Interviewer: The binder covers a largely hydrophobic, helical surface on a bacterial four helix bundle protein.

The target sequence is: MERRISEADWKVFREVRVSALDRFCEHVLSEAGRLVAETGQSSHQRYLAVFKLIERMDKKLGDTFDDPRRSTALLQLMLMRSQDLLTEEEFARFSSETRATVQGVLESFFA

The starting minibinder, 88 residues long, is: MKRIFYFEVEFGGKKYQGLFAYKVDEDKVKVSIFILDPDNSEFFSFYFTAPKSKKNPRDLALQAAAIFIEALKSGEEVSFEEVLEELQ

Here is the predicted structure of the unmutated complex.
């Protein structure tokens, strides 16, 4: 298994990470909007629901996106792929070796 | 939504980052773990099955990861049975 990605794949990673982060945030904001609009709950209940959502998702955001390094990029790419944060076109930009590694690891978790 | 989770475990003053996943089948939990070695960017993977209901699957994965990292760094070989015994 290639232990860290090539320079070319690292460049692709940095580019697709920007879009993936925005998608992550859009998903969270969409859910927050739904919670804010929940007509069956008080203002205090809705406030708490949004706070808990943001608190939980901020941890996941950090785990997935913070401090990108070439040495850990493959791990973060696996996380982004597993959360469906990459388009197939974006994923296809990586080398066949990187794509095979990511897909193989993700598939093996429940093989 | 995928059921793959990020985790960190500190061992010997170093931070190990990894992914884990689990599946609950009847009365057992299957756990897969994937760990990045911070020293050389190597990946280690292992898989085990444990009895259901003992521990939160995340806690189980973290404890197993610590045991395997310790064994790898000390040069000792640890069997899957030994891991299960320590997790009890």
């Amino acid at each position: 298994m290639e232990r860290r990605i090539s320079e070319a794949d690292w460049k692709v990673f940095r580019e697709v990470r920007v879009s993936a982060l925005d998608r992550f945030c859009e998903h969270v904001l969409s859910e927050a909007g739904r919670l804010v609009a929940e007509t069956g709950q008080s203002s205090h209940q809705r406030y708490l629901a949004v706070f808990k959502l943001i608190e939980r998702m901020d941890k996941k955001l950090g785990d997935t996106f913070d401090d990108p390094r070439r040495s850990t990029a493959l791990l973060q790419l696996m996380l982004m792929r597993s959360q469906d944060l990459l388009t197939e076109e974006e994923f296809a930009r990586f080398s066949s070796e990187t794509r095979a590694t990511v897909q193989g690891v993700l598939e093996s978790f429940f093989a | 939504m995928k059921r793959i989770f990020y985790f960190e475990v500190e061992f010997g003053g170093k931070k190990y980052q990894g992914l884990f996943a689990y599946k609950v089948d009847e009365d057992k939990v299957k756990v897969s773990i994937f760990i990045l070695d911070p020293d050389n960017s190597e990946f280690f993977s292992f898989y085990f099955t444990a009895p259901k209901s003992k521990k939160n699957p995340r806690d189980l994965a973290l404890q197993a990861a610590a045991i395997f990292i310790e064994a790898l760094k000390s040069g000792e070989e640890v069997s899957f049975e030994e891991v299960l015994e320590e997790l009890q």

How do they meet?

Designer: Mostly through the binder's strands. Its Y6, L19 and F34 cover a patch around target L75, M78 and L79, while its I4, A21 and S32 gather around target F109. Every structure here, and every gain, loss or tie, is a computational estimate rather than a measurement.

Interviewer: Take binder swaps Y6Q and F34H together. Stronger, weaker or no change?

Designer: Predicted to be far weaker. Y6 lies against target D63, L75 and L79, and F34 against target L75, M78 and V105. The variant has no reliable placement, plausibly because smaller, more polar side chains cover this greasy patch poorly.

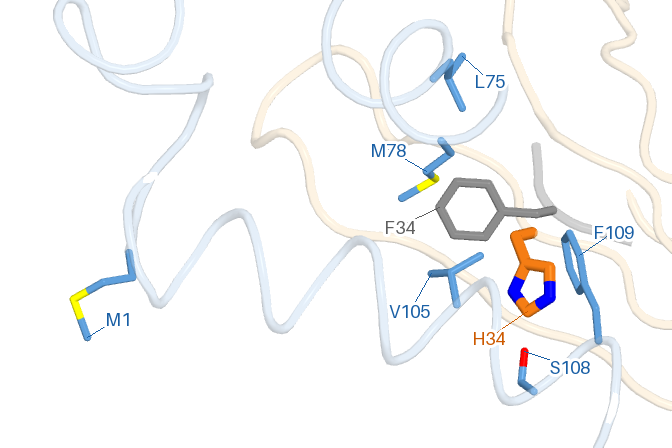
F34H near target L75, M78 and V105, with the old side chain gray, the new one orange and target residues blue. Only one of the repeated predictions is pictured each time, with dashes for its possible hydrogen bonds; a bond that most other predictions lack is treated as absent in the text.

Interviewer: How does S32L with E42Y stack up against the starting design?

Designer: Far behind in predicted binding. S32 touches target F109, and E42 forms a salt bridge with target R3. Leucine adds bulk and tyrosine removes the charge, but without a dependable pose, neither can be singled out.

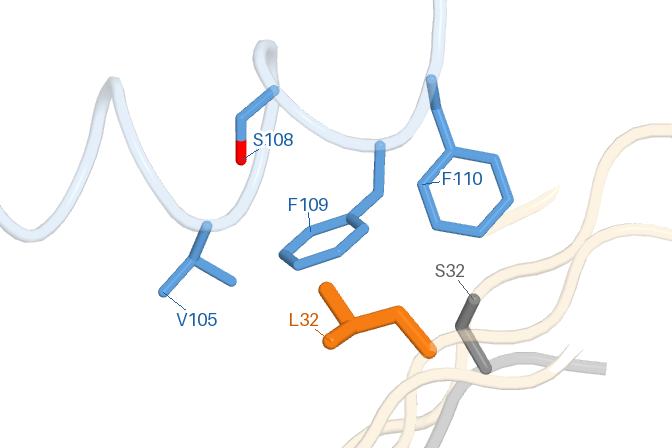
S32L near target V105, S108, F109 and F110.

Interviewer: Is I4V worse at binding?

Designer: No, it's predicted to be better, and becomes the best design so far. In this loop, isoleucine contacts target F109, while valine meets target S82, F109 and F110. The shorter branch may let the loop settle closer, although binder K23 loses target F110 and binder F43 loses target R3.

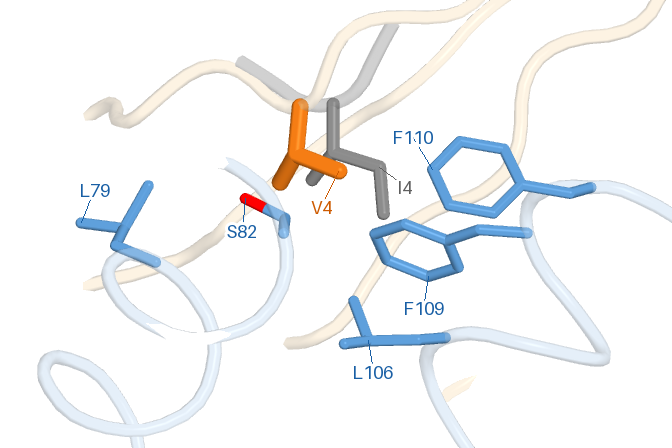
I4V near target S82, F109 and F110.

Interviewer: Would you keep P38V or drop it?

Designer: Either way; predicted binding hardly shifts, so proline stays. This loop position has no steady target contact, and valine only grazes target S71 and T72.

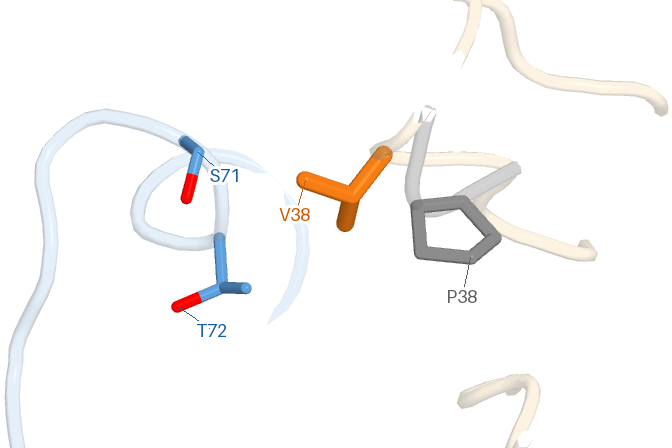
P38V near target S71 and T72.

Interviewer: With L19F and S41Y, would the binder hold on more firmly?

Designer: No, far less firmly, by prediction. L19 nestles among target L75, M78, L79 and F109, and S41 meets target R3. Larger rings may crowd either site, though the new placement is too uncertain to tell.

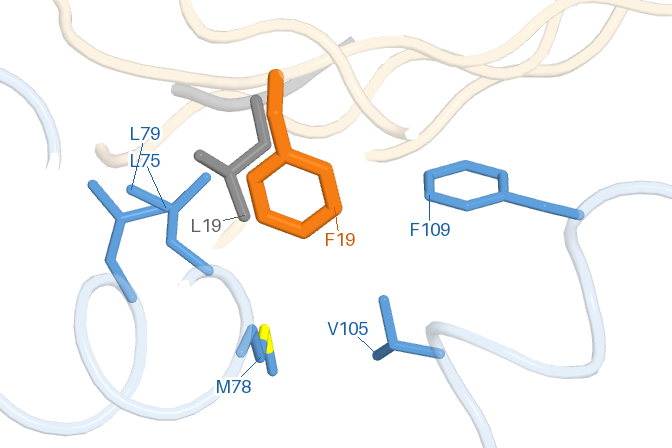
L19F near target L75, M78, L79 and F109.

Interviewer: Sort A21W with L36T: stronger, weaker or unchanged?

Designer: Far weaker, as computed. Tryptophan adds target F110 to alanine's contact with target F109, while threonine trades leucine's contact with target T72 for target L75. Contacts alone don't explain it; the large ring may fit awkwardly, or leucine's hydrophobic surface may be missed.

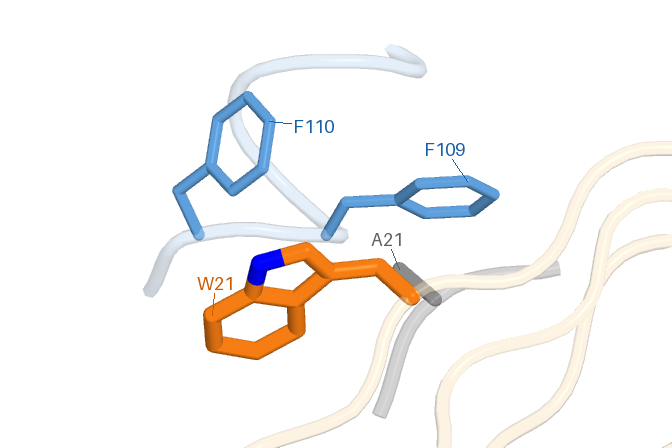
A21W near target F109 and F110.

Interviewer: How does Y6D compare with the best design so far?

Designer: Far behind in the prediction, with no trustworthy pose. Tyrosine spans target D63, L75 and L79. Aspartate removes that ring and would put negative charge beside an acid and two leucines. Losing aromatic cover could also account for the design containing Y6Q.

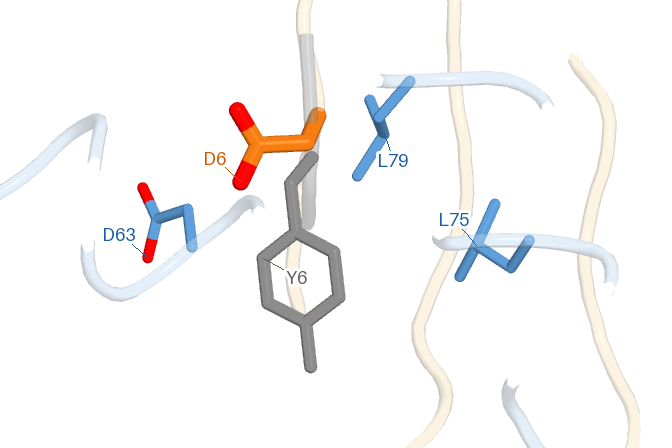
Y6D near target D63, L75 and L79.

Interviewer: Is F43Y with V83I worse?

Designer: No, predicted binding improves, and both swaps carry forward. On the fourth strand, phenylalanine contacts target T101, while tyrosine also reaches target L74. A ring bearing a hydroxyl may suit this partly polar edge. Binder position 83, in a helix, has no steady target contact either way, but could contribute indirectly.

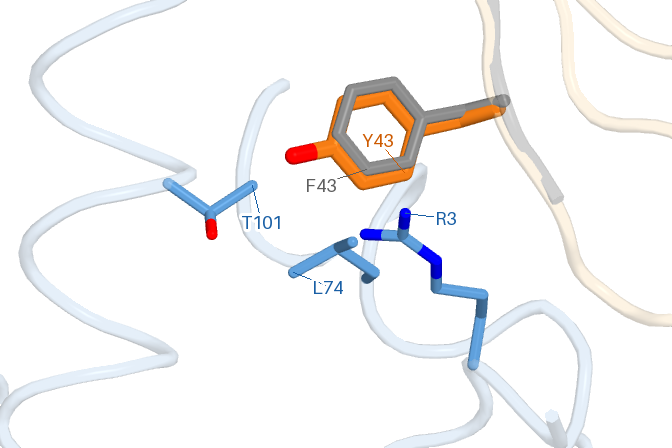
F43Y near target R3, L74 and T101.

Interviewer: On this new background, keep P38V or drop it?

Designer: Either way; computed binding is level, and proline remains. Valine again just brushes target S71 and T72. Binder L36 picks up target L75 without evident benefit.

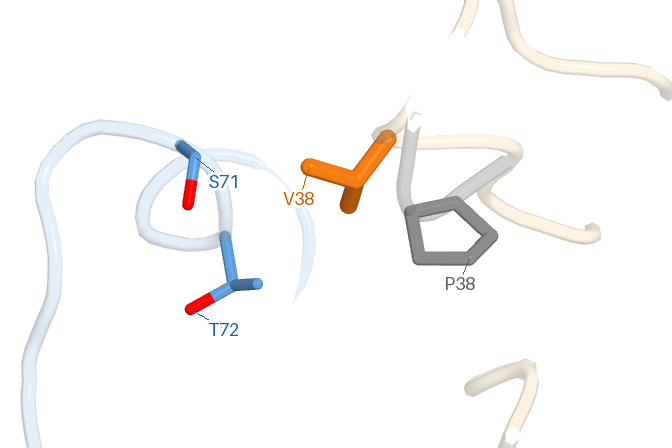
P38V beside target S71 and T72.

Interviewer: Would N40D with E42R give a firmer hold?

Designer: No, about the same predicted hold, so neither is kept. Binder position 40 skims target R3 before and after. E42 rests against that arginine, whereas R42 only grazes it and target M1. The charge pairing here seems dispensable, though the new aspartate might compensate.

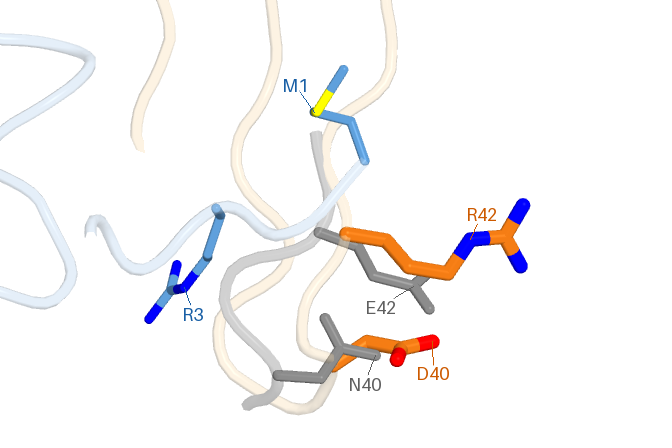
E42R and N40D near target M1 and R3.

Interviewer: Which bin for I69L: stronger, weaker or no change?

Designer: No predicted change, so isoleucine stays. Neither side chain at this binder helix position steadily touches the target. Elsewhere, binder L36 gains target L75 and binder S41 hydrogen-bonds to the backbone of target S71, to no clear advantage.

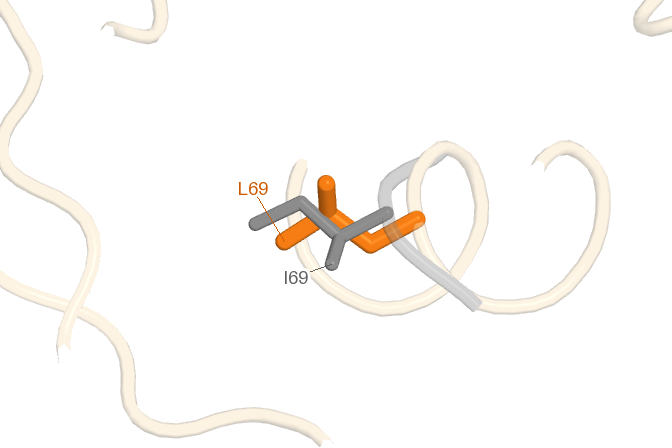
I69L, with no target residue close enough to draw.

Interviewer: Where does L19A with Y43D stand?

Designer: Roughly level in predicted binding, and it isn't adopted. Alanine barely reaches leucine's partners, target L75, M78, L79 and F109. Aspartate gives up tyrosine's contacts with target L74 and T101 for a salt bridge to target R3. That may offset the lost packing, or position 19 may simply tolerate shrinking.

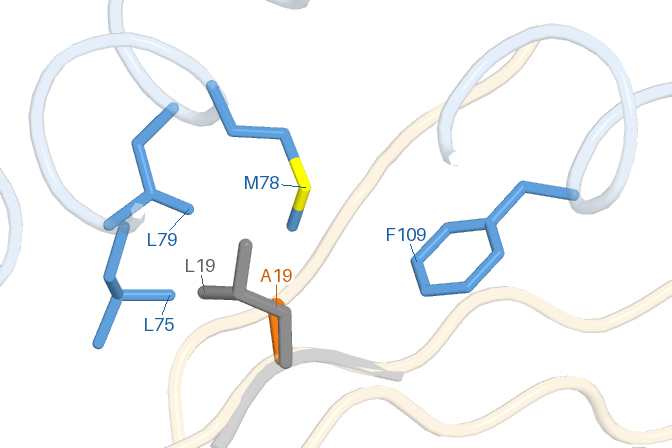
L19A near target L75, M78, L79 and F109.

Interviewer: Does N40F with E42F bind worse?

Designer: Yes, it's predicted to. F40 loses asparagine's faint touch on the target's first residues, while F42 lies against target R3 as glutamate does, without the complementary charge. Greasy rings probably suit this polar edge poorly, even though binder S41 gains a hydrogen bond to target R4.

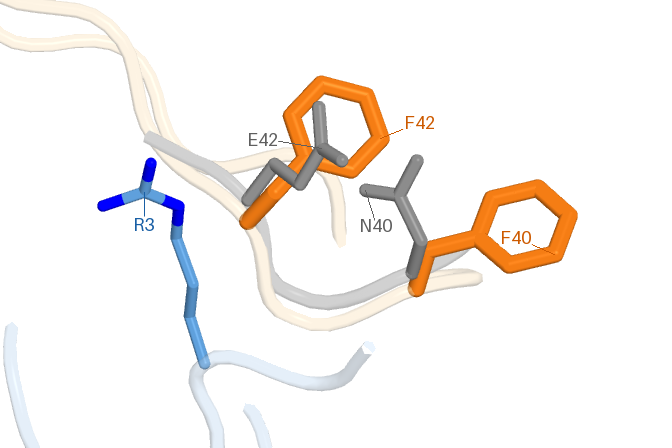
E42F and N40F near target R3.

Interviewer: Keep K2I or drop it?

Designer: Drop it; predicted binding suffers badly. This loop lysine lies on target F110, and isoleucine adds target F109. But binder F34 loses target L75 and binder Y43 loses target T101, suggesting that a local gain disturbs the wider fit.

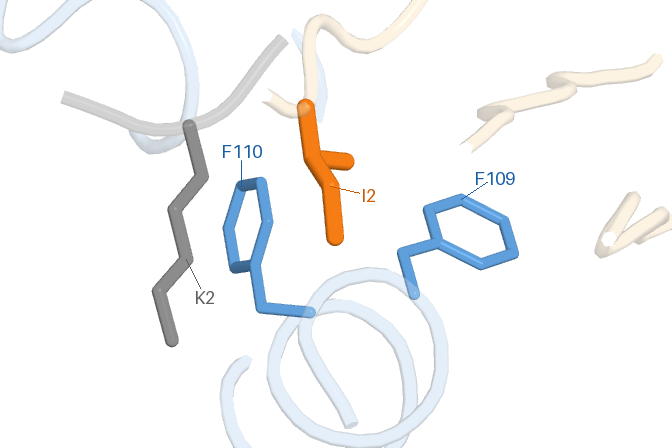
K2I near target F109 and F110, with the old binder laid onto the new pose.

Interviewer: Would F20H with A21L grip more firmly?

Designer: No, the expected grip is far weaker. Histidine loses F20's slight touch on target F109, while leucine extends from that residue to target V105, L106 and F110. Both designs enlarging A21 fare badly, so space may be limited, but each includes another swap.

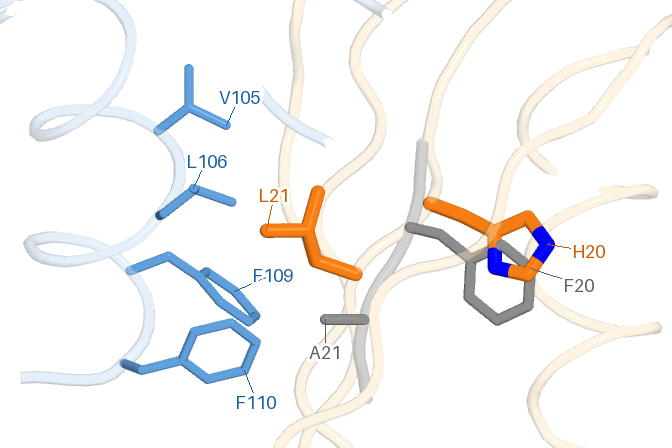
A21L and F20H near target V105, L106, F109 and F110.

Interviewer: K2I with F34K: stronger, weaker or the same?

Designer: Weaker, as modelled. I2 again adds target F109. K34 hydrogen-bonds to target S108 but abandons phenylalanine's contacts with target L75 and M78, and the binder shifts. A polar bond seems a poor substitute for covering that patch, though K2I is already unfavorable alone.

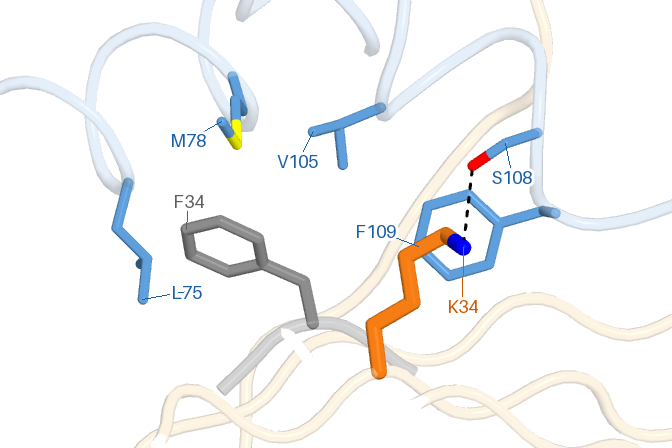
F34K near target L75, M78, V105, S108 and F109.

Interviewer: How does F20G with I33M stack up?

Designer: Far behind in predicted binding. Both positions only graze target F109 before and after, and binder Y43 loses target T101. Those contacts explain little; flexible glycine may undermine the binder's sheet.

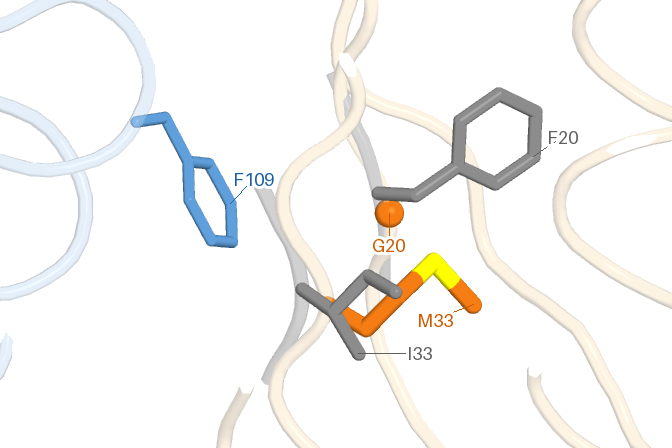
F20G and I33M near target F109.

Interviewer: Is N40T with S41G worse at binding?

Designer: No, it's predicted to be better, and both are kept. Threonine, like asparagine, only skims the target's first residues, and glycine loosens serine's contact with target R3 and R4. The gains lie elsewhere: binder Q17 meets target T72, binder L36 meets target L75, and the backbone of binder P38 hydrogen-bonds to target S71. Together, the swaps may let the neighboring loop settle better.

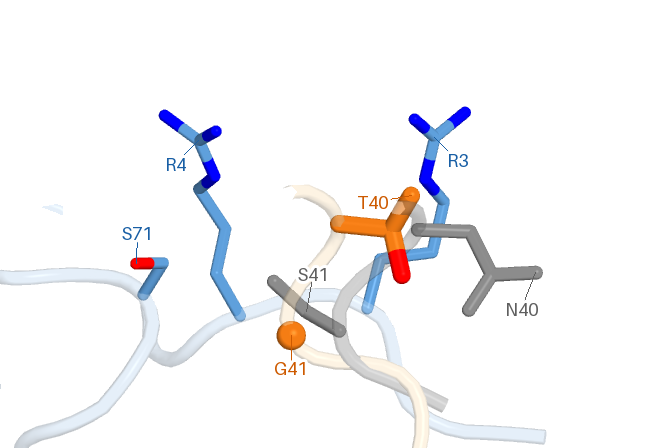
S41G and N40T near target R3, R4 and S71.

Interviewer: Which design is best overall?

Designer: That one, carrying I4V, N40T, S41G, F43Y and V83I. Its predicted binding is far better than the starting design's, and its modelled interface is confident.

Its sequence is: MKRVFYFEVEFGGKKYQGLFAYKVDEDKVKVSIFILDPDTGEYFSFYFTAPKSKKNPRDLALQAAAIFIEALKSGEEVSFEEILEELQ

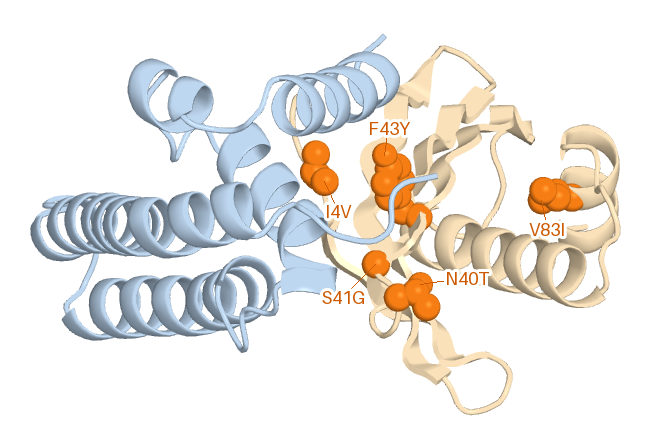
The final complex, with the target pale blue, the binder pale orange and side chains that differ from the start as orange spheres.

Interviewer: What does this target want from a binder?

Designer: The predictions favor a hydrophobic sheet face over target L75, M78 and L79, with aromatics at binder positions 6 and 34 and leucines at 19 and 36, although L19A is tolerated alongside Y43D. Around target F109 and F110, they favor the binder's compact V4, A21 and S32, with lysine retained at position 2. At the edge, they favor binder Y43 against target L74 and T101, and the binder's T40 and G41 together, with its nearby backbone bonding to target R69 and S71.

They argue against aspartate at binder position 6 and isoleucine at 2. Less certainly, since those swaps come in pairs, they discourage polar replacements at 34, bulk at 19, 21 or 32, greasy rings at 40 and 42, and losing binder F20. Extra contacts appear to help only when the rest of the interface stays seated.